Shaping a nanobody against the antitoxin HigA

One phenylalanine, on a loop of the target, meets every binding loop of the starting nanobody and its framework as well. The target is a bacterial HigA family addiction module antidote protein. All structures and changes in binding described here come from computation, and none has been checked by experiment.

Target sequence: MMRNQMRPIHPGEILREEFVVPFGMSGNALARALHVPANRINAILNESRNLTADTALRLARFFGTTPEFWMNLQKTYELRLAEVSTGVVIQRSIKPNQPGLASPDRSSSPKRSKKVA

Starting nanobody: QVQLVESGGGSVQAGGSLRLSCAASGNTSGMILMGWFRQGPGKEREGVASINYNQGDKYYTDSVKGRFTISQDNAKNTIYLQMNSLKPEDTAMYFCAGLLYLPLSPGDYELKIYWGRGTQVTVSS

In silico complex, binder last:
Amino acid sequence: MMRNQMRPIHPGEILREEFVVPFGMSGNALARALHVPANRINAILNESRNLTADTALRLARFFGTTPEFWMNLQKTYELRLAEVSTGVVIQRSIKPNQPGLASPDRSSSPKRSKKVA
Amino acid sequence: QVQLVESGGGSVQAGGSLRLSCAASGNTSGMILMGWFRQGPGKEREGVASINYNQGDKYYTDSVKGRFTISQDNAKNTIYLQMNSLKPEDTAMYFCAGLLYLPLSPGDYELKIYWGRGTQVTVSS
């Protein structure tokens, strides 16, 4: 099975594919609505710029989401990107805490419906 | 769960007007965007107009600017599309759509688009 959920998903992909494109917006129109320069929004939509807390607050206010929705997308993206790029090196070079000290287990949480789209 | 029901479609001669309605029912808490889409014969579905459900800002595709107006009832459960100066190229099945955002347990959420069944608009020359 493919694990598509393992690839890093930039928050700009979610903003573009679930909000902007389906509802016929442009990056410039969204930037005007958010009172920010157009290049900030267009760079996020093109996945070349990180989504900051300031942008998250503006998106949440405008769309009616929580700011945490956007920040969690950015956090997950950064962790996945780091895992893909340096995860093997980290696993090889840093020894985990001893297993007898940390017996993890747990709780097989069921998967949630989906990360956006 | 949300249901969207379009009405107001029909046949009209070029230059005429029609007004579409889309009523949302069910649990609409969490609705953040609503909009109109259309699909002409043999074509892909395209966005026509949308409205930010909470702020009221409106967006239009270029081919309908100045001719179509999206609007929202005071209760925010119904949107409309006033279509003026209709052209044969506007002939399509028109669909209403709504985007809902629902935060669930901490760190979890649901983001879902609901679609209506569509209403036909036919513009004869």

Numbering is sequential along each chain, with no antibody scheme. That phenylalanine is target F23, and the site also includes the helical target residues E18, F19, F62, F63 and F69. Each round makes substitutions in the parent, the best binder so far.

Round 1 makes M34L/Q55W/Y59L/Y101H, and predicted binding is reduced. In the parent, CDR1 M34 grazes target F23, CDR2 Q55 hydrogen-bonds to the target R61 backbone, Y59 lies against target M25, A29 and F62, and CDR3 Y101 hydrogen-bonds to target T66. The variant cannot be placed reliably, and no single substitution can be blamed. The parent stays.

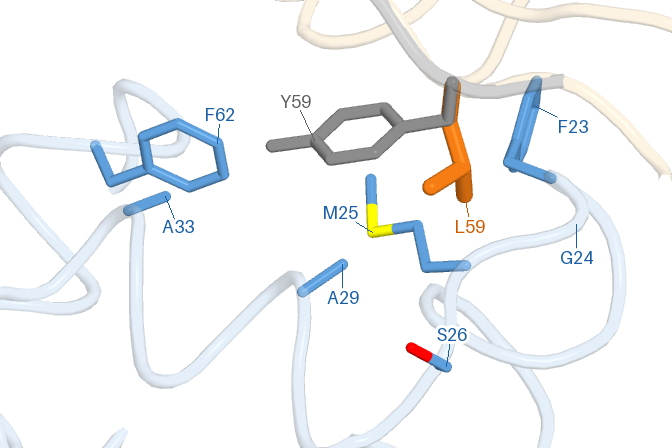
Y59L overlaid on the parent's pose near target M25, A29 and F62, with the old side chain gray, the new orange and target residues blue. Each close-up shows one of several predicted models, with close polar atoms joined by dashes; the text counts only contacts that most of the models share.

Round 2 tries Y101L alone, and the prediction is worse binding. The tyrosine rests on target T65 and F69 and bonds to T66, which a leucine side chain cannot do. That loss may matter in this parent, but there is no dependable pose to show it. The substitution is set aside.

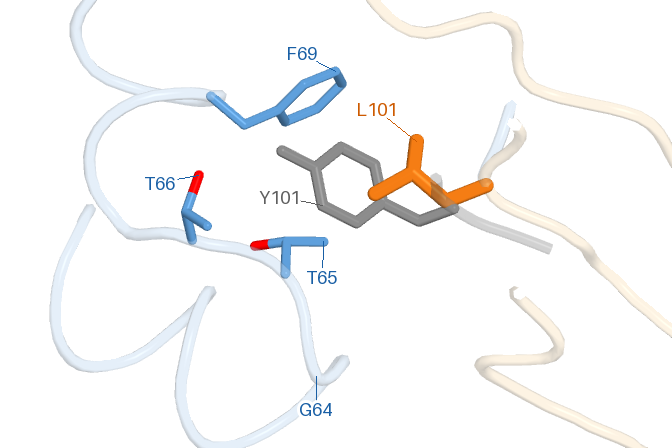
Y101L beside target T65, T66 and F69.

In round 3, consider G35D, which is expected to worsen binding. This CDR1 glycine just brushes target F23. Aspartate plausibly forces bulk and charge against a nonpolar ring, although the variant's placement is uncertain. Glycine stays.

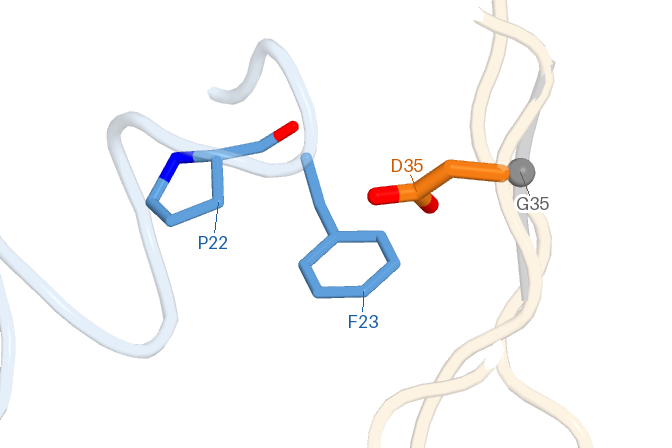
G35D overlaid on the parent's pose near target P22 and F23.

Introducing Q55N/Y101L/Y109F in round 4 decreases predicted affinity. It shortens the amide that reaches the target R61 backbone and replaces both CDR3 tyrosines lying on target F69. No trustworthy pose emerges, the effects cannot be separated, and the parent is retained.

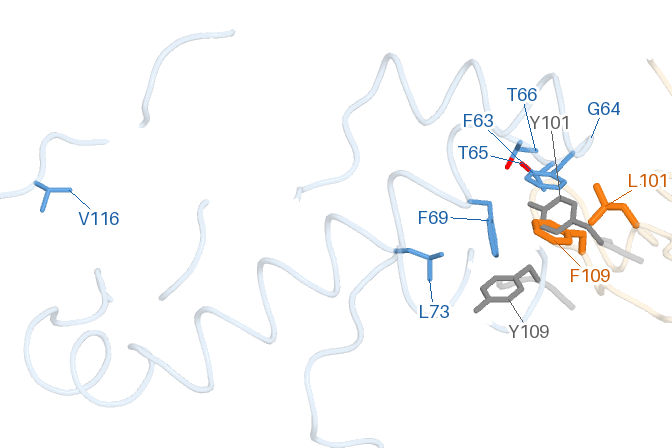
Y109F and Y101L near target T65, T66, F69 and L73.

After L104I in round 5, modelled binding is reduced. This CDR3 leucine has no persistent contact with the target and the variant has no reliable pose, so contacts do not explain the result. Leucine stays.

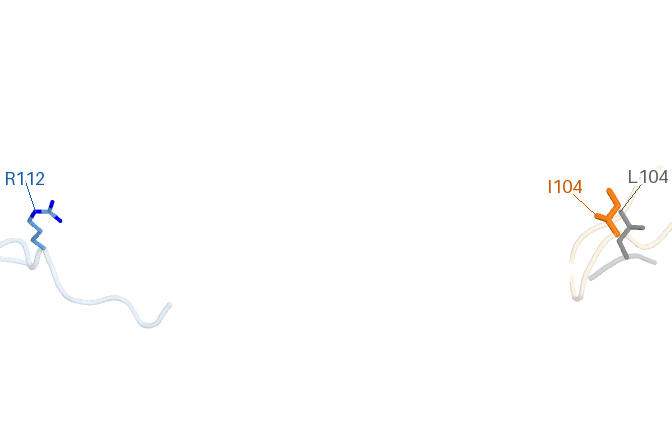
L104I with target R112.

The short version for I113H, round 6, is far better predicted binding. The CDR3 isoleucine only leans on target P22. Histidine keeps that contact, adds packing against target E18 and F23, and hydrogen-bonds to both the side chain and backbone of E18. Binder P103 also gains contact with target T66. A compact polar ring seems well suited to this boundary between an acid and a nonpolar patch. The variant becomes the parent.

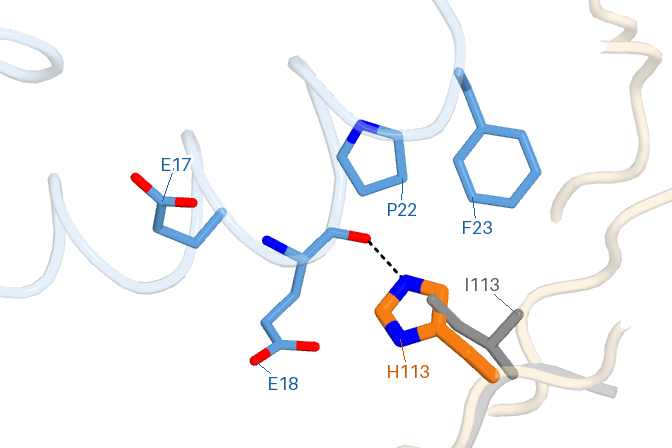
I113H beside target E18, P22 and F23.

Round 7 brings L33I/N52V/Y101L, which is computed to improve binding. CDR1 I33 touches target F19, F23, M25 and F63, as leucine does in the parent. CDR2 V52 gives up a hydrogen bond to the target F62 backbone but lies against both F62 and F63, a sensible place for a small hydrophobe. L101 keeps target T65 and F69 without the bond to T66. Binder P103 loses its contact, and H113 its backbone bond. All three substitutions carry forward. Y101L, unfavorable alone earlier, is thus acceptable in this company, though its own contribution is unknown.

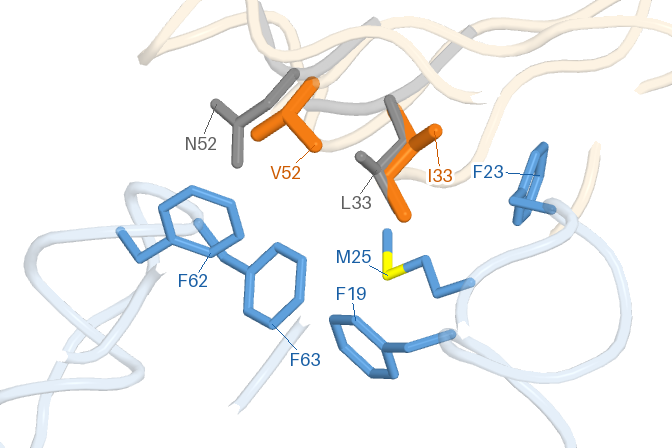
L33I and N52V among target F19, F23, M25, F62 and F63.

Introducing Y53I in round 8 increases predicted affinity. Neither side chain at this CDR2 position touches the target consistently, so any benefit is presumably indirect, perhaps through loop shape. I53 is kept.

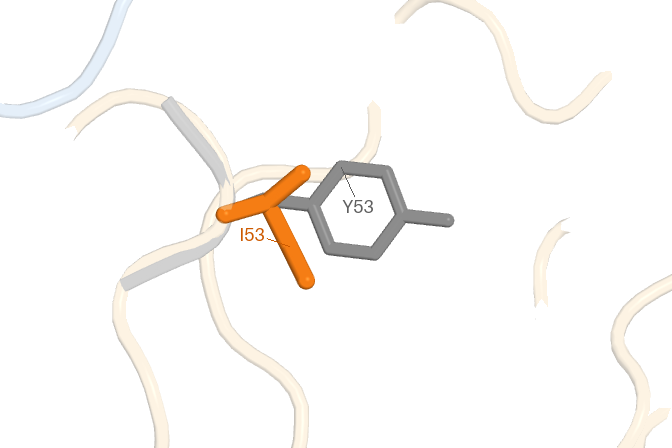
Y53I, with no target residue near enough to draw.

With Q55N/G56S/D57V/E110I in round 9, predicted binding improves. The shorter amide at 55 moves its hydrogen bond from the backbone of target R61 to that of F62. V57 replaces a charge against target F62 with a nonpolar surface, which should be cheaper to bury. S56 and CDR3 I110 make no lasting contact. Binder N54 gains a bond to the target F62 backbone and contact with F63, and binder Y109 reaches target L73, while binder I32 and L111 leave target T65 and F69, respectively. The four share the credit and enter the parent.

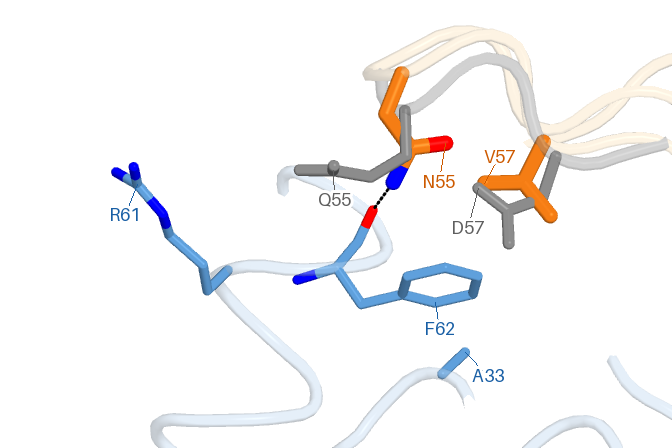
Q55N and D57V near target R61 and F62.

For V52Y, round 10, the prediction is far worse binding. Tyrosine keeps target F62 and F63 and adds M25, but its neighbors pay: I32 loses target F63, I33 loses target M25, and N54 loses its bond to target F62. The large ring probably crowds a space that valine already fills. V52 stays.

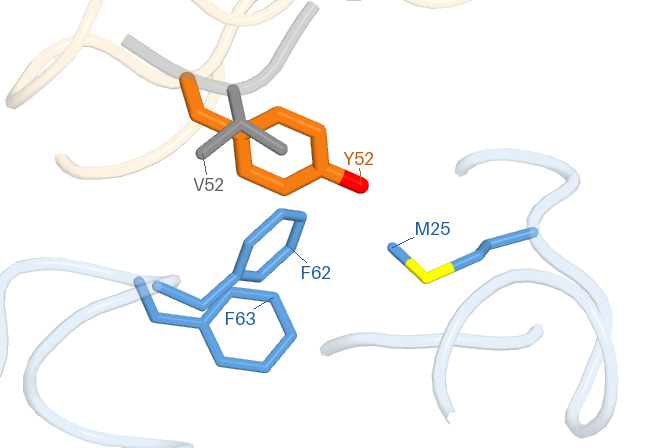
V52Y among target M25, F62 and F63.

In round 11, consider V57R/G98Y/G107N/L111N, which is expected to worsen binding greatly. In the parent, V57 rests on target F62 and L111 on target E18 and F19, while the CDR3 glycines skim target F23 and N72. Making hydrophobic contacts polar or enlarging glycines could each hurt, but the variant has no credible pose to examine. It is discarded.

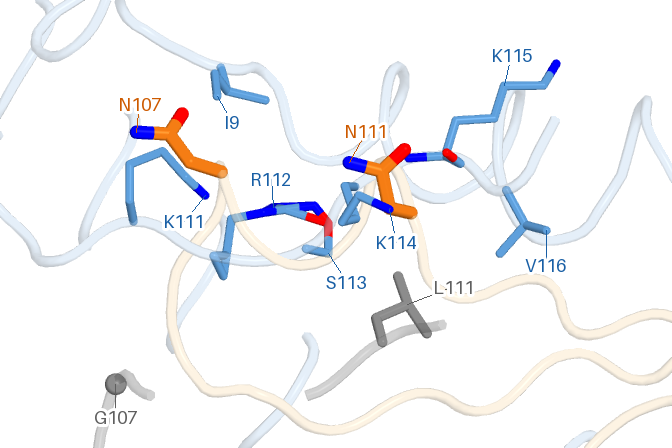
L111N and G107N overlaid on the parent's pose, with target I9 and K111 through V116.

Introducing P106G in round 12 leaves predicted affinity about the same. The CDR3 proline only grazes target N72 and glycine makes no regular contact, so little seems to be at stake. The parent keeps proline.

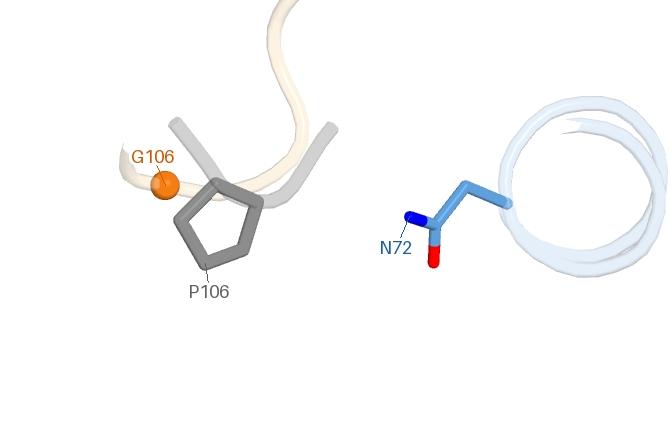
P106G near target N72.

After I32L/N55L/Y114W in round 13, modelled binding is essentially unchanged. CDR1 L32 keeps target F19 and exchanges F63 for T65. L55 still touches target F62, but binder positions 54 and 55 both lose their bonds to its backbone. Position 114 remains out of steady contact. Those bonds may be dispensable, or their loss may be offset. The parent stands.

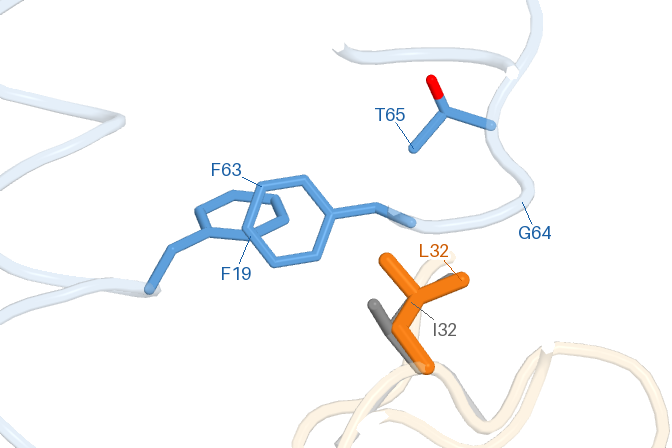
I32L near target F19, F63 and T65.

The short version for I33V/Y109W/L111F, round 14, is much worse predicted binding. The smaller V33 no longer reaches target F19, and F111 also leaves it, touching target I14, E18 and F69. W109 keeps target F69 but loses L73. Uncovering target F19 is a plausible cause, though no substitution is isolated. None is kept.

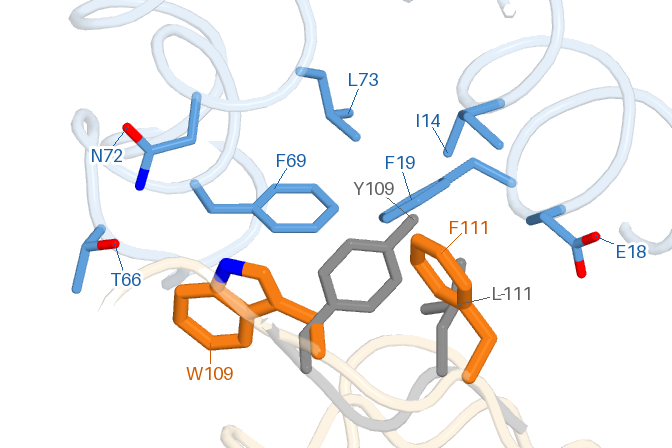
L111F and Y109W among target I14, E18, F19, F69 and L73.

Round 15 brings N55W, which is computed to weaken binding sharply. Tryptophan lies on target R61 and F62 and shifts the backbone hydrogen bond from F62 to R61. Since leucine loses the F62 bond in round 13 without a net penalty, bulk is the likelier problem, although the contacts do not settle it. N55 stays.

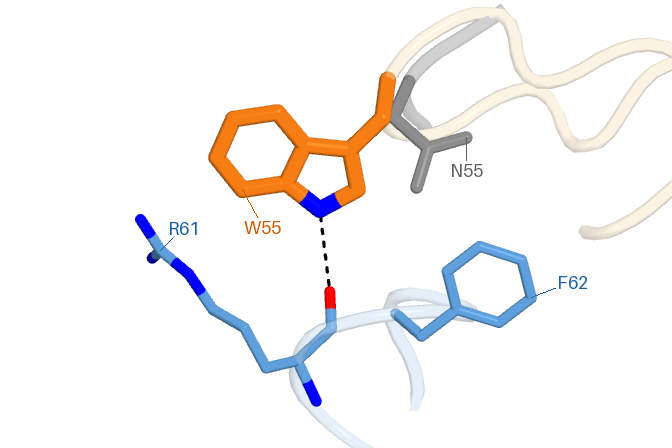
N55W beside target R61 and F62.

Introducing H113W in round 16 greatly decreases predicted affinity. In this parent, histidine again bonds to both the side chain and backbone of target E18. Tryptophan keeps the side-chain bond and touches target P22 and F23, but loses the backbone bond and the packing on E18. Elsewhere, binder I33, N54 and Y109 lose contacts while I32, G107 and L111 gain some, suggesting that the larger ring shifts the binder's seating. H113 stays.

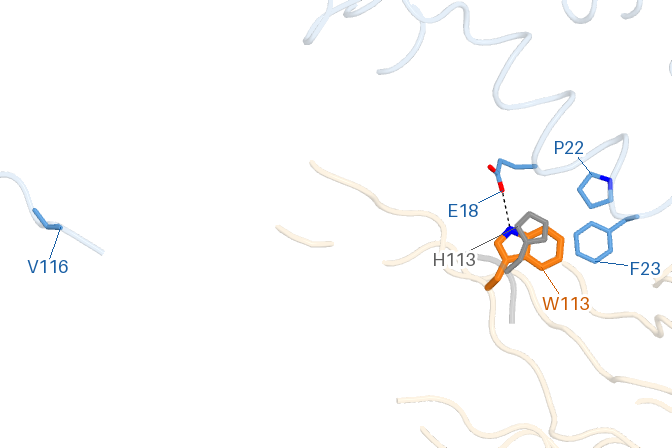
H113W beside target E18, P22 and F23.

The best design is the product of round 9. It carries L33I/N52V/Y53I/Q55N/G56S/D57V/Y101L/E110I/I113H and is predicted to bind far better than the start, with a confidently modelled interface.

Final sequence: QVQLVESGGGSVQAGGSLRLSCAASGNTSGMIIMGWFRQGPGKEREGVASIVINNSVKYYTDSVKGRFTISQDNAKNTIYLQMNSLKPEDTAMYFCAGLLLLPLSPGDYILKHYWGRGTQVTVSS

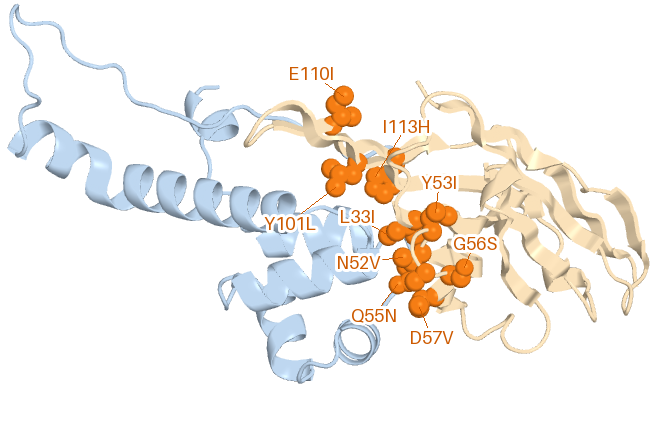
The final complex, with the target pale blue, the binder pale orange and side chains that differ from the start as orange spheres.

The predictions favor a binder that covers the target's phenylalanines with closely fitted, mostly aliphatic side chains. Binder I32, I33, L99 and L111 surround target F19, while V52 and V57 meet target F62, and L101 and Y109 meet target F69. Binder F37 and S50 help hold target F23, and Y59 covers target M25. The favored polar groups are compact: above all histidine at 113 against target E18, and, less certainly, asparagines at 54 and 55 along the target R61 and F62 backbone. Isoleucine is preferred to tyrosine at 53, for reasons the contacts do not reveal. The predictions disfavor tyrosine at 52, tryptophan at 55 or 113, aspartate at 35, isoleucine at 104, and combinations that uncover target F19 or put polar side chains at 57 and 111.